User: The target is a glutaredoxin domain-containing protein from an unclassified Caudoviricetes virus, and the binder is a nanobody, each numbered sequentially along its chain.

Target sequence: MSSEQFFIVYTKPKCPYCTLAVDLLNEHGKIFDVVDLLQDQKSMSYIKGRGCTTVPQVFTATQVGRHLQRKELIGGHADLVKYFKKKN

Starting nanobody: EVQLVESGGGLVQPGGSLRLSCAASGSIDRIDQQAWYRQAPGKGRELVAGITRLGRIHYADSVKGRFTISRDNAKNTLYLQMNSLRPEDTAVYYCAFVIYDFSEGEFTSYWGQGTLVTVSS

In silico complex, binder last:
Amino acid sequence: MSSEQFFIVYTKPKCPYCTLAVDLLNEHGKIFDVVDLLQDQKSMSYIKGRGCTTVPQVFTATQVGRHLQRKELIGGHADLVKYFKKKN
Amino acid sequence: EVQLVESGGGLVQPGGSLRLSCAASGSIDRIDQQAWYRQAPGKGRELVAGITRLGRIHYADSVKGRFTISRDNAKNTLYLQMNSLRPEDTAVYYCAFVIYDFSEGEFTSYWGQGTLVTVSS
């Protein structure tokens, strides 16, 4: 199986839904990065500029150069649940 | 703070084997993901292999059947057994852990400094 879909999860401290999103990625065996928005002002500005007001925010990602780069916005934990249901 | 230190790199002939280790030290609550990446000269960094918290393993197609990722969570150490090495496996190999800190309630990604693997006659 060579289907490699990577993810990036934007988080803040003390975020139960962020934990649920990461748990879901782990359950599906997916490789991901996490970004704490309180420690990354560029990411915070991007997320706010995108109109996103909550965490988690989950993106699909591709590997570009040294880092995973955002591809498509999935959304929060509920959206991630729906995303994986499409793979029935 | 958490520090990751890779070891086991070196010079090896084609067809040879190496075993990389990545030891994590510091305050480690829960490891949610462990992975090996590599970066060849003039190329981007690519995922080689990863293990999730629940034990699911992923390999890049280029290394399947030749490389084996494993871990010893009691020692907070990640391994990469590399067999049937080829010149195109030449790269700096990096380990990365995603760690959840119970006191902060937050995830952090940590990266090692890298270990050089050279496959050459």

How does this design sit?

Model: The structures and binding outcomes here are computational estimates, and none has been measured. The nanobody's CDR2 lies along the target helix bearing Asp23, Asn26 and Glu27. CDR1 meets that helix and the target strand at Ile31 and Phe32. CDR3 covers target Thr19, Val22 and Val34 and reaches the loop at Pro13 and Lys14, while the framework touches target Phe6 and Gln63.

User: Taking this as the incumbent, the best design so far, what about Asp32 to Pro in CDR1 with Tyr59 to Gly in CDR2?

Model: The pair is predicted to weaken binding greatly, leaving no reliable pose. Asp32 hydrogen-bonds to target Asn26, which proline's side chain cannot do. Tyr59 only grazes target Glu4, though glycine might loosen its strand. The starting design stays.

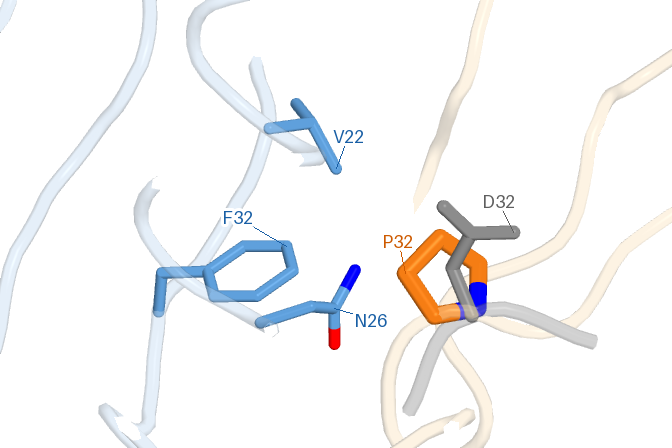
Asp32 to Pro, laid onto the earlier pose near target Val22, Asn26 and Phe32, with the old side chain gray, the new one orange and target residues blue. Each close-up shows one of several predicted models, with close polar atoms joined by dashes; the discussion ignores those that don't recur across predictions.

User: And Asp32 to Pro with Arg30 to Tyr, also in CDR1?

Model: Predicted binding again weakens sharply, with no dependable placement. Arg30 only brushes target Thr19 and Asp23. The shared proline is a suspect, since it removes a polar group and constrains the backbone, but it is never tried alone.

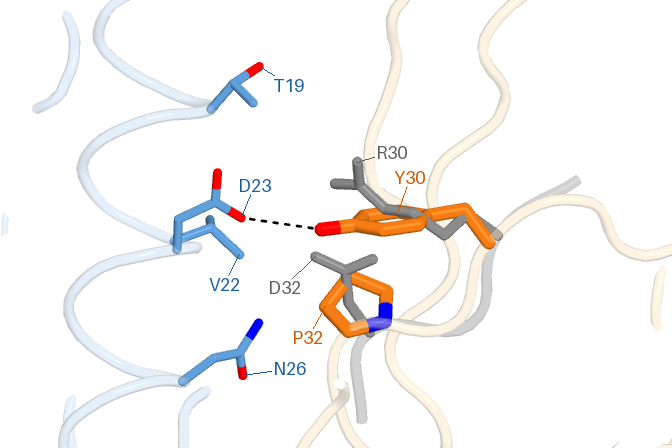
Asp32 to Pro and Arg30 to Tyr, with target Thr19, Val22, Asp23 and Asn26.

User: What about Leu54 to Pro in CDR2 and Phe107 to Tyr in CDR3?

Model: This variant is predicted to strengthen binding and becomes the incumbent. Leu54 rests on target Glu27, whereas proline also touches Asn26, and binder Thr52 gains a hydrogen bond to that asparagine's backbone. Tyrosine keeps phenylalanine's contacts with target Thr19, Val22 and Val34. Proline may steady the turn, but the credit belongs to the pair.

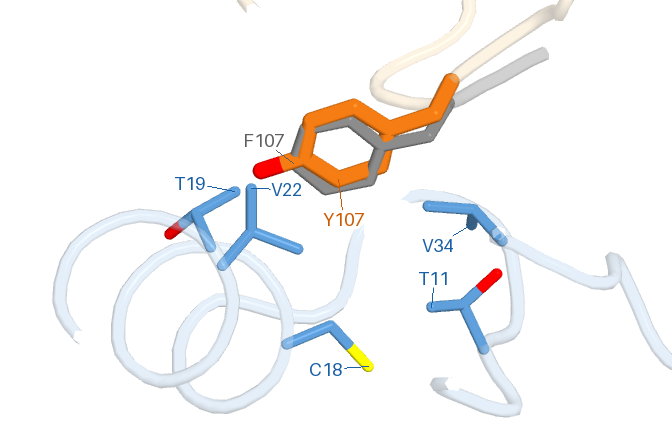
Phe107 to Tyr, with target Thr11, Cys18, Thr19, Val22 and Val34.

User: Arg56 to Lys in CDR2, with Glu106 to Tyr in CDR3?

Model: A large loss of binding is predicted. Arg56 lies across target Glu27, His28 and Gly29; lysine keeps Gly29 and bonds to the Glu27 backbone. Glu106 hydrogen-bonds to target Thr11 and contacts Lys12, Pro13 and Asp36, while tyrosine retains only Pro13. Binder Ser103 also loses its backbone bond to target Lys14, so CDR3's hold on that loop seems to suffer.

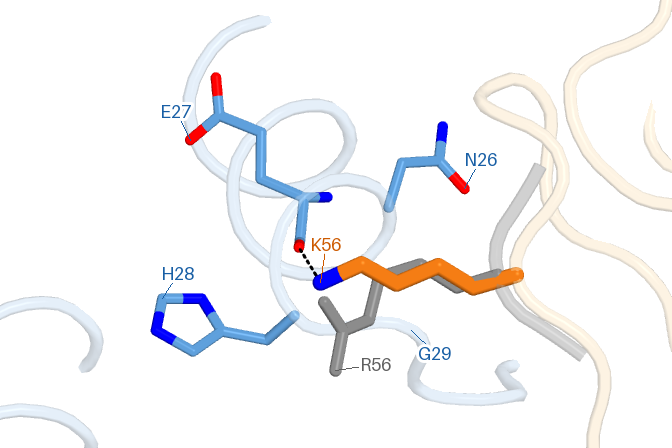
Arg56 to Lys, with target Asn26, Glu27, His28 and Gly29.

User: Gly105 to Ala and Glu106 to Lys, both in CDR3?

Model: These are predicted to weaken binding severely, and the pose becomes uncertain. Gly105 bonds backbone to backbone with target Lys14, possibly in a shape that suits glycine. Lysine would remove the like-charge pairing with target Asp36, but it cannot accept a hydrogen bond as glutamate can, and it brings positive charge toward target Lys12.

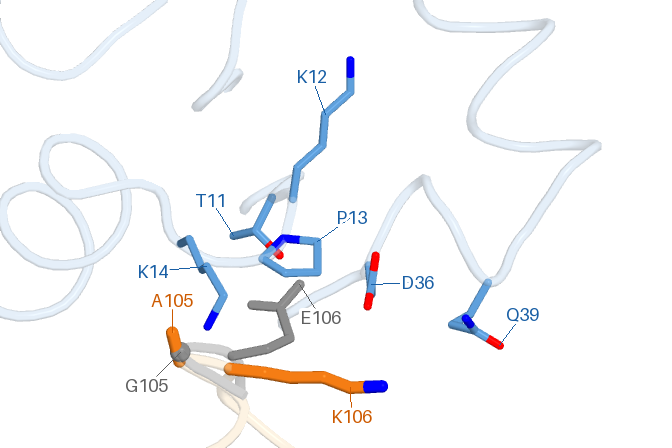
Glu106 to Lys and Gly105 to Ala, laid onto the earlier pose near target Thr11, Lys12, Pro13, Lys14, Asp36 and Gln39.

User: Tyr107 to His alone?

Model: That single edit is predicted to weaken binding greatly, with no trustworthy pose. Tyrosine covers a largely nonpolar patch formed by target Thr19, Val22 and Val34. Histidine's smaller, more polar ring probably covers it poorly.

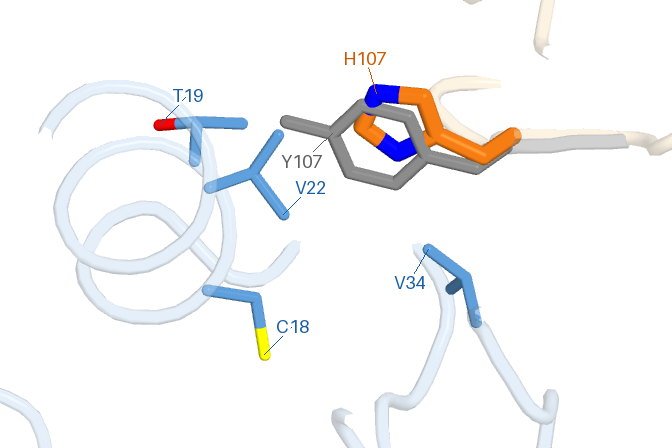
Tyr107 to His, laid onto the earlier pose near target Cys18, Thr19, Val22 and Val34.

User: In CDR2, Thr52 to Gln with Arg53 to Tyr?

Model: Modelled binding is far weaker, and no clear pose emerges. Thr52 sits against target Asn26 and Gly29, bonding to the Asn26 backbone, where longer glutamine may not fit. Arg53 forms a salt bridge with target Asp23 that neutral tyrosine cannot replace.

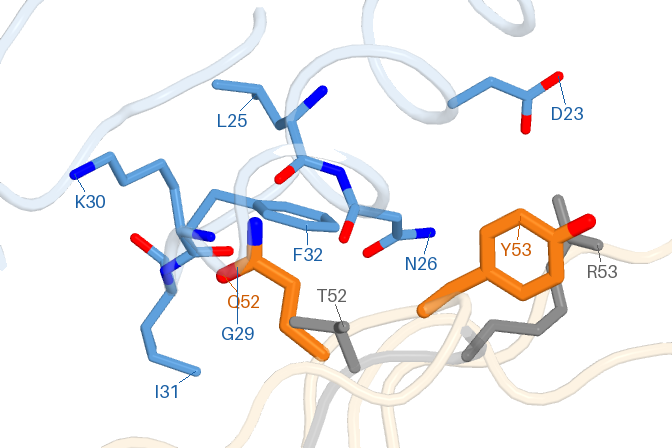
Thr52 to Gln and Arg53 to Tyr, laid onto the earlier pose near target Asp23, Asn26, Gly29 and Ile31.

User: What about Thr52 to Val with Arg53 to Leu?

Model: These too are predicted to weaken binding greatly and leave the placement unresolved. Valine matches threonine's shape without the hydroxyl, and leucine has no charge for target Asp23. Both variants suggest this helix needs polar partners, though neither separates the positions.

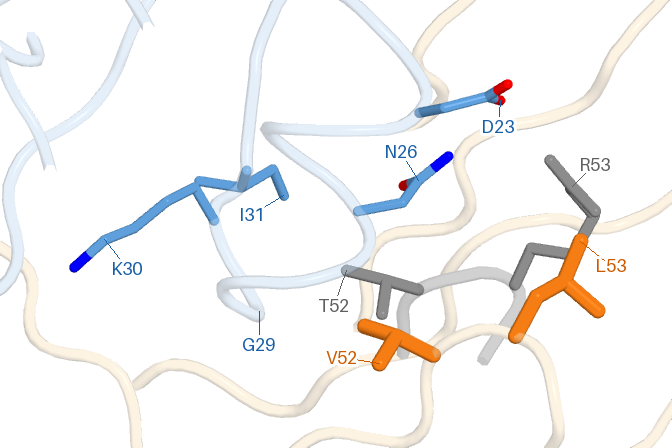
Thr52 to Val and Arg53 to Leu, with target Asp23, Asn26, Gly29, Lys30 and Ile31.

User: His58 to Pro in CDR2, with Ser109 to Thr in CDR3?

Model: The prediction is stronger binding, making this the incumbent. Proline gives up histidine's hydrogen bond to target Glu4 but stays against Ile31, a suitably nonpolar neighbor. Serine has no steady contact, while threonine just reaches target Asp33 and Val34. Binder Gln33 gains bonds to target Asn26 and the Lys30 backbone, as binder Asp32 loses its backbone bond to Asn26. The benefit may come from this resettling, through either edit.

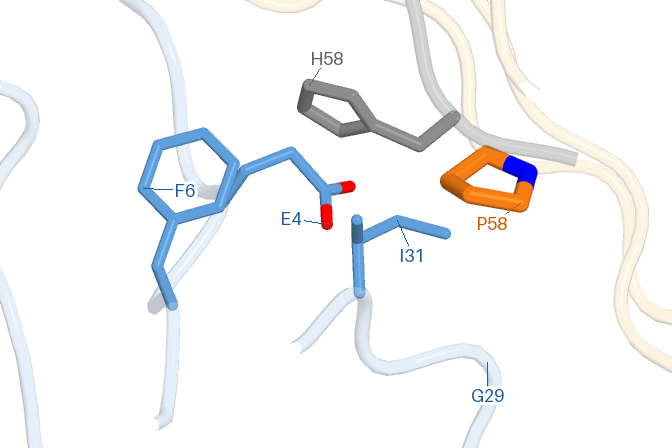
His58 to Pro, with target Glu4, Phe6, Gly29 and Ile31.

User: Suppose Pro54 returns to Leu and Tyr107 to Phe?

Model: The reversal is predicted to weaken binding greatly. Leucine touches target Glu27 as well as Asn26, and phenylalanine covers the same patch as tyrosine. Elsewhere, binder Thr109 gains a bond to target Asp33, but binder Gln33 loses its bond to target Asn26 and Arg56 its salt bridge to target Glu27. The cost may therefore be indirect.

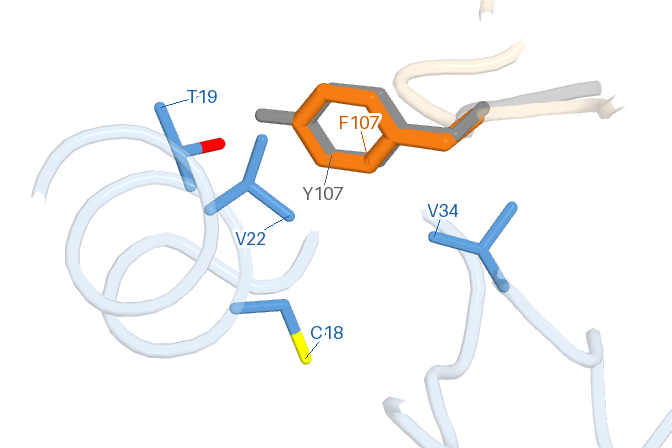
Tyr107 to Phe, with target Cys18, Thr19, Val22 and Val34.

User: Glu104 to Ala in CDR3?

Model: This is predicted to strengthen binding greatly, and it takes over as incumbent. Both residues only skim target Pro13 and Lys14, so local contacts do not explain the gain. Farther off, the backbones of framework Gly44 and Arg45 gain bonds to target Gln63 and Val64, while binder Ser103 loses its bond to target Lys14. Alanine may favor a loop shape that seats the nanobody better.

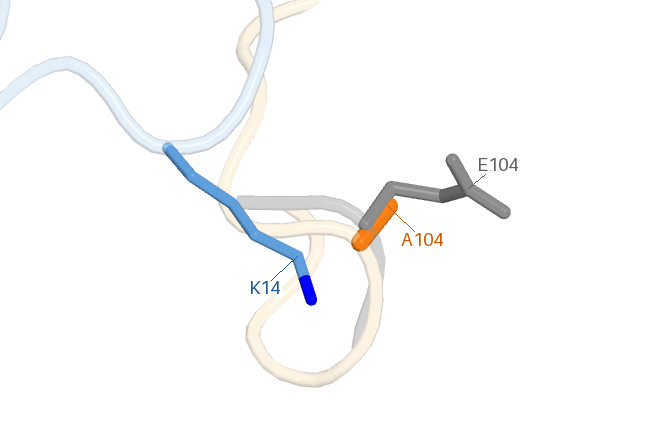
Glu104 to Ala, with target Lys14.

User: Pro54 to Thr with Gly105 to Asp?

Model: Binding is expected to weaken sharply. Threonine adds a bond to the target's Asn26 backbone, but binder Thr52 loses its own, and Arg56 loses its salt bridge to target Glu27. Aspartate keeps glycine's backbone bond to target Lys14 and lies against that residue. New contacts at the edited positions do not seem to repay the disturbance around them.

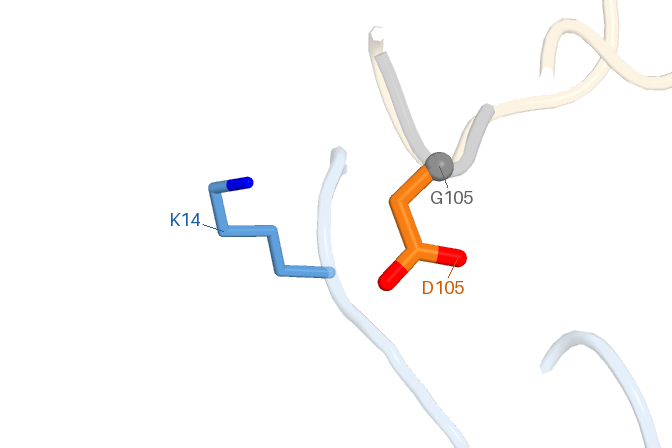
Gly105 to Asp, with target Lys14.

User: Tyr100 to Lys and Tyr107 to Leu, both in CDR3?

Model: Much weaker binding is predicted, without a credible pose. Tyr100 has only a glancing contact with target Thr19, but may support its own loop. Leucine is nonpolar yet lacks Tyr107's broad ring for covering target Thr19, Val22 and Val34. Either edit could be responsible.

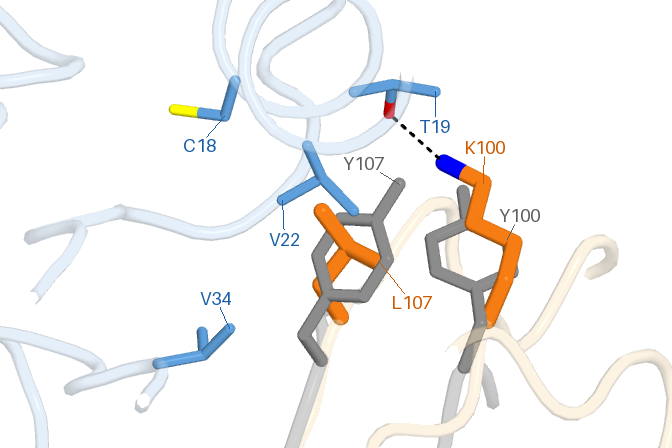
Tyr107 to Leu and Tyr100 to Lys, with target Cys18, Thr19, Val22 and Val34.

User: Ala104 to Ser?

Model: It is predicted to weaken binding greatly. Serine, like alanine, hardly meets target Pro13 and Lys14. Binder Glu106 loses its bond to target Thr11, and the new framework bonds give way to one between Arg45 and target Gln63. Alanine outdoes both glutamate and serine, suggesting that a small nonpolar residue suits the loop, though direct contacts do not show why.

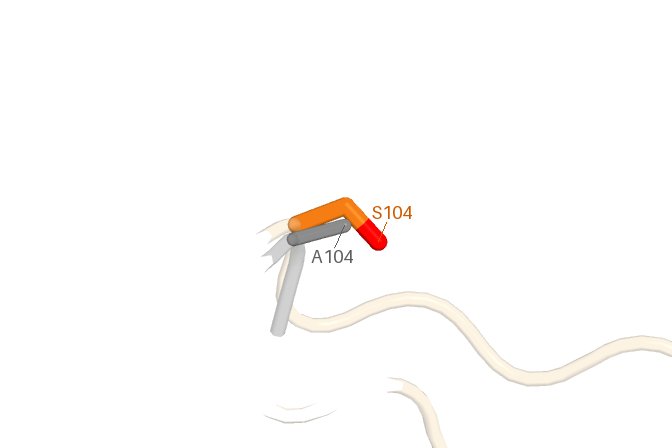
Ala104 to Ser, with no target residue close enough to draw.

User: What about Pro54 to Leu and Tyr107 to Phe now that Ala104 is present?

Model: Predicted binding is again far weaker. Leucine adds target Glu27 to its contacts and phenylalanine keeps tyrosine's, as before. Binder Gln33 once more loses its bond to target Asn26, and the framework shifts its bonding around target Gln63 and Val64. Pro54 and Tyr107 remain favored as a pair.

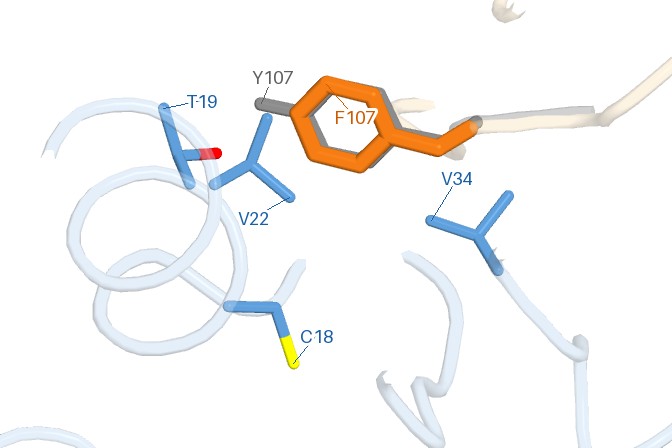
Tyr107 to Phe, with target Cys18, Thr19, Val22 and Val34.

User: Pro58 to Arg with Gly105 to Asn?

Model: The variant is predicted to weaken binding severely and has no settled pose. Arginine puts a long, charged chain where compact proline meets target Ile31. Asparagine may restrict the backbone that bonds to target Lys14, although aspartate there preserves the bond.

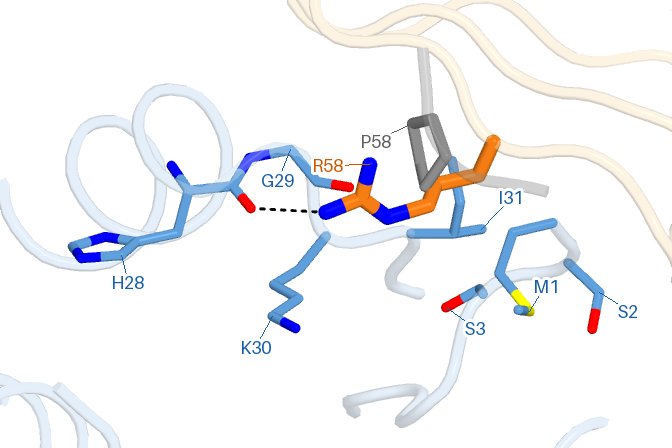
Pro58 to Arg, with target residues including Met1, Ser2, Ser3, Gly29 and Ile31.

User: Ile51 to Thr in CDR2, with Tyr100 to Arg?

Model: A steep fall in binding is predicted, with no convincing placement. Ile51 only brushes target Ile31, and Tyr100 target Thr19, so lost contacts explain little. These side chains may instead help hold the nanobody's loops in shape.

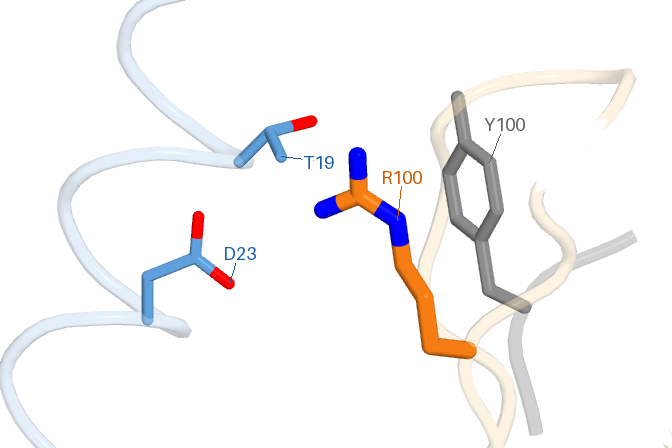
Tyr100 to Arg, with target Thr19 and Asp23.

User: Pro58 to Lys with Glu106 to Arg?

Model: This pair is predicted to weaken binding greatly, leaving the pose undetermined. Lysine replaces proline's nonpolar ring beside target Ile31. Arginine could in principle pair with target Asp36, but it displaces the glutamate that bonds to Thr11, which may matter more.

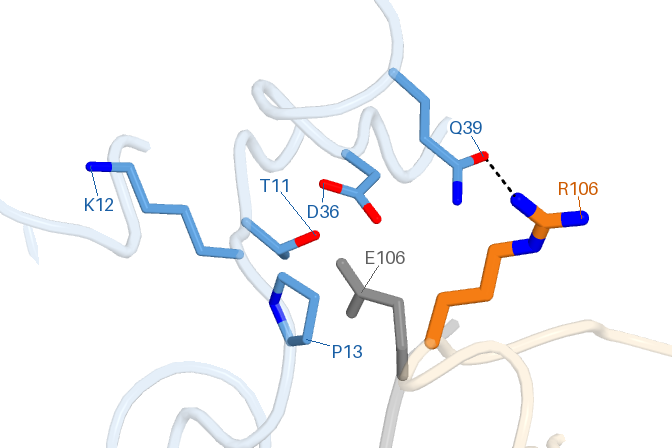
Glu106 to Arg, with target Thr11, Lys12, Pro13, Asp36 and Gln39.

User: Which design is best overall, and what does this target want?

Model: The best carries Leu54 to Pro, His58 to Pro, Glu104 to Ala, Phe107 to Tyr and Ser109 to Thr. It is predicted to bind far more strongly than the start, with a confidently modelled interface.

Final nanobody: EVQLVESGGGLVQPGGSLRLSCAASGSIDRIDQQAWYRQAPGKGRELVAGITRPGRIPYADSVKGRFTISRDNAKNTLYLQMNSLRPEDTAVYYCAFVIYDFSAGEYTTYWGQGTLVTVSS

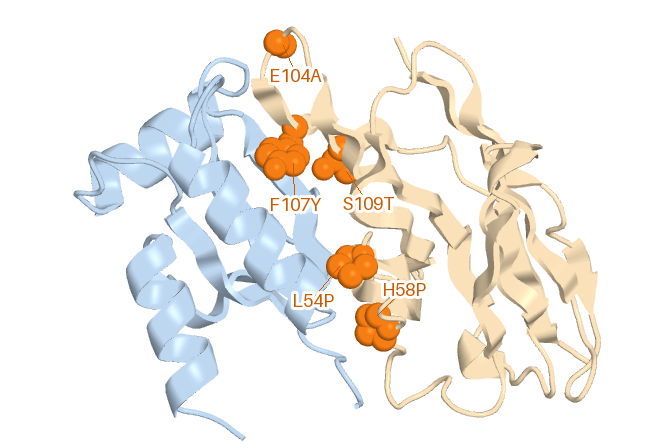
The whole final complex, with the target pale blue, the binder pale orange and side chains that differ from the start as orange spheres.

Along the target helix, the predictions favor polar binder residues: Asp32, Gln33 and Thr52 bonding to Asn26, and Arg53 and Arg56 pairing with Asp23 and Glu27. They favor compact prolines at binder positions 54 and 58. Nonpolar cover comes from binder Leu47 and Tyr37 on target Phe6, Val98 on target Phe32, and a large aromatic ring, best seen with Tyr107, over target Thr19, Val22 and Val34. In CDR3, they favor small, nonpolar Ala104, Gly105 against target Lys14, Glu106 bonding to target Thr11, and Thr109 along target Asp33 and Val34.

Histidine at binder position 107 and serine or glutamate at 104 are each disfavored on their own. Evidence from paired edits, which is less certain, also argues against proline at 32, losing the polar pair at 52 and 53, replacing Gly105, and positive charges at 58, 100 or 106.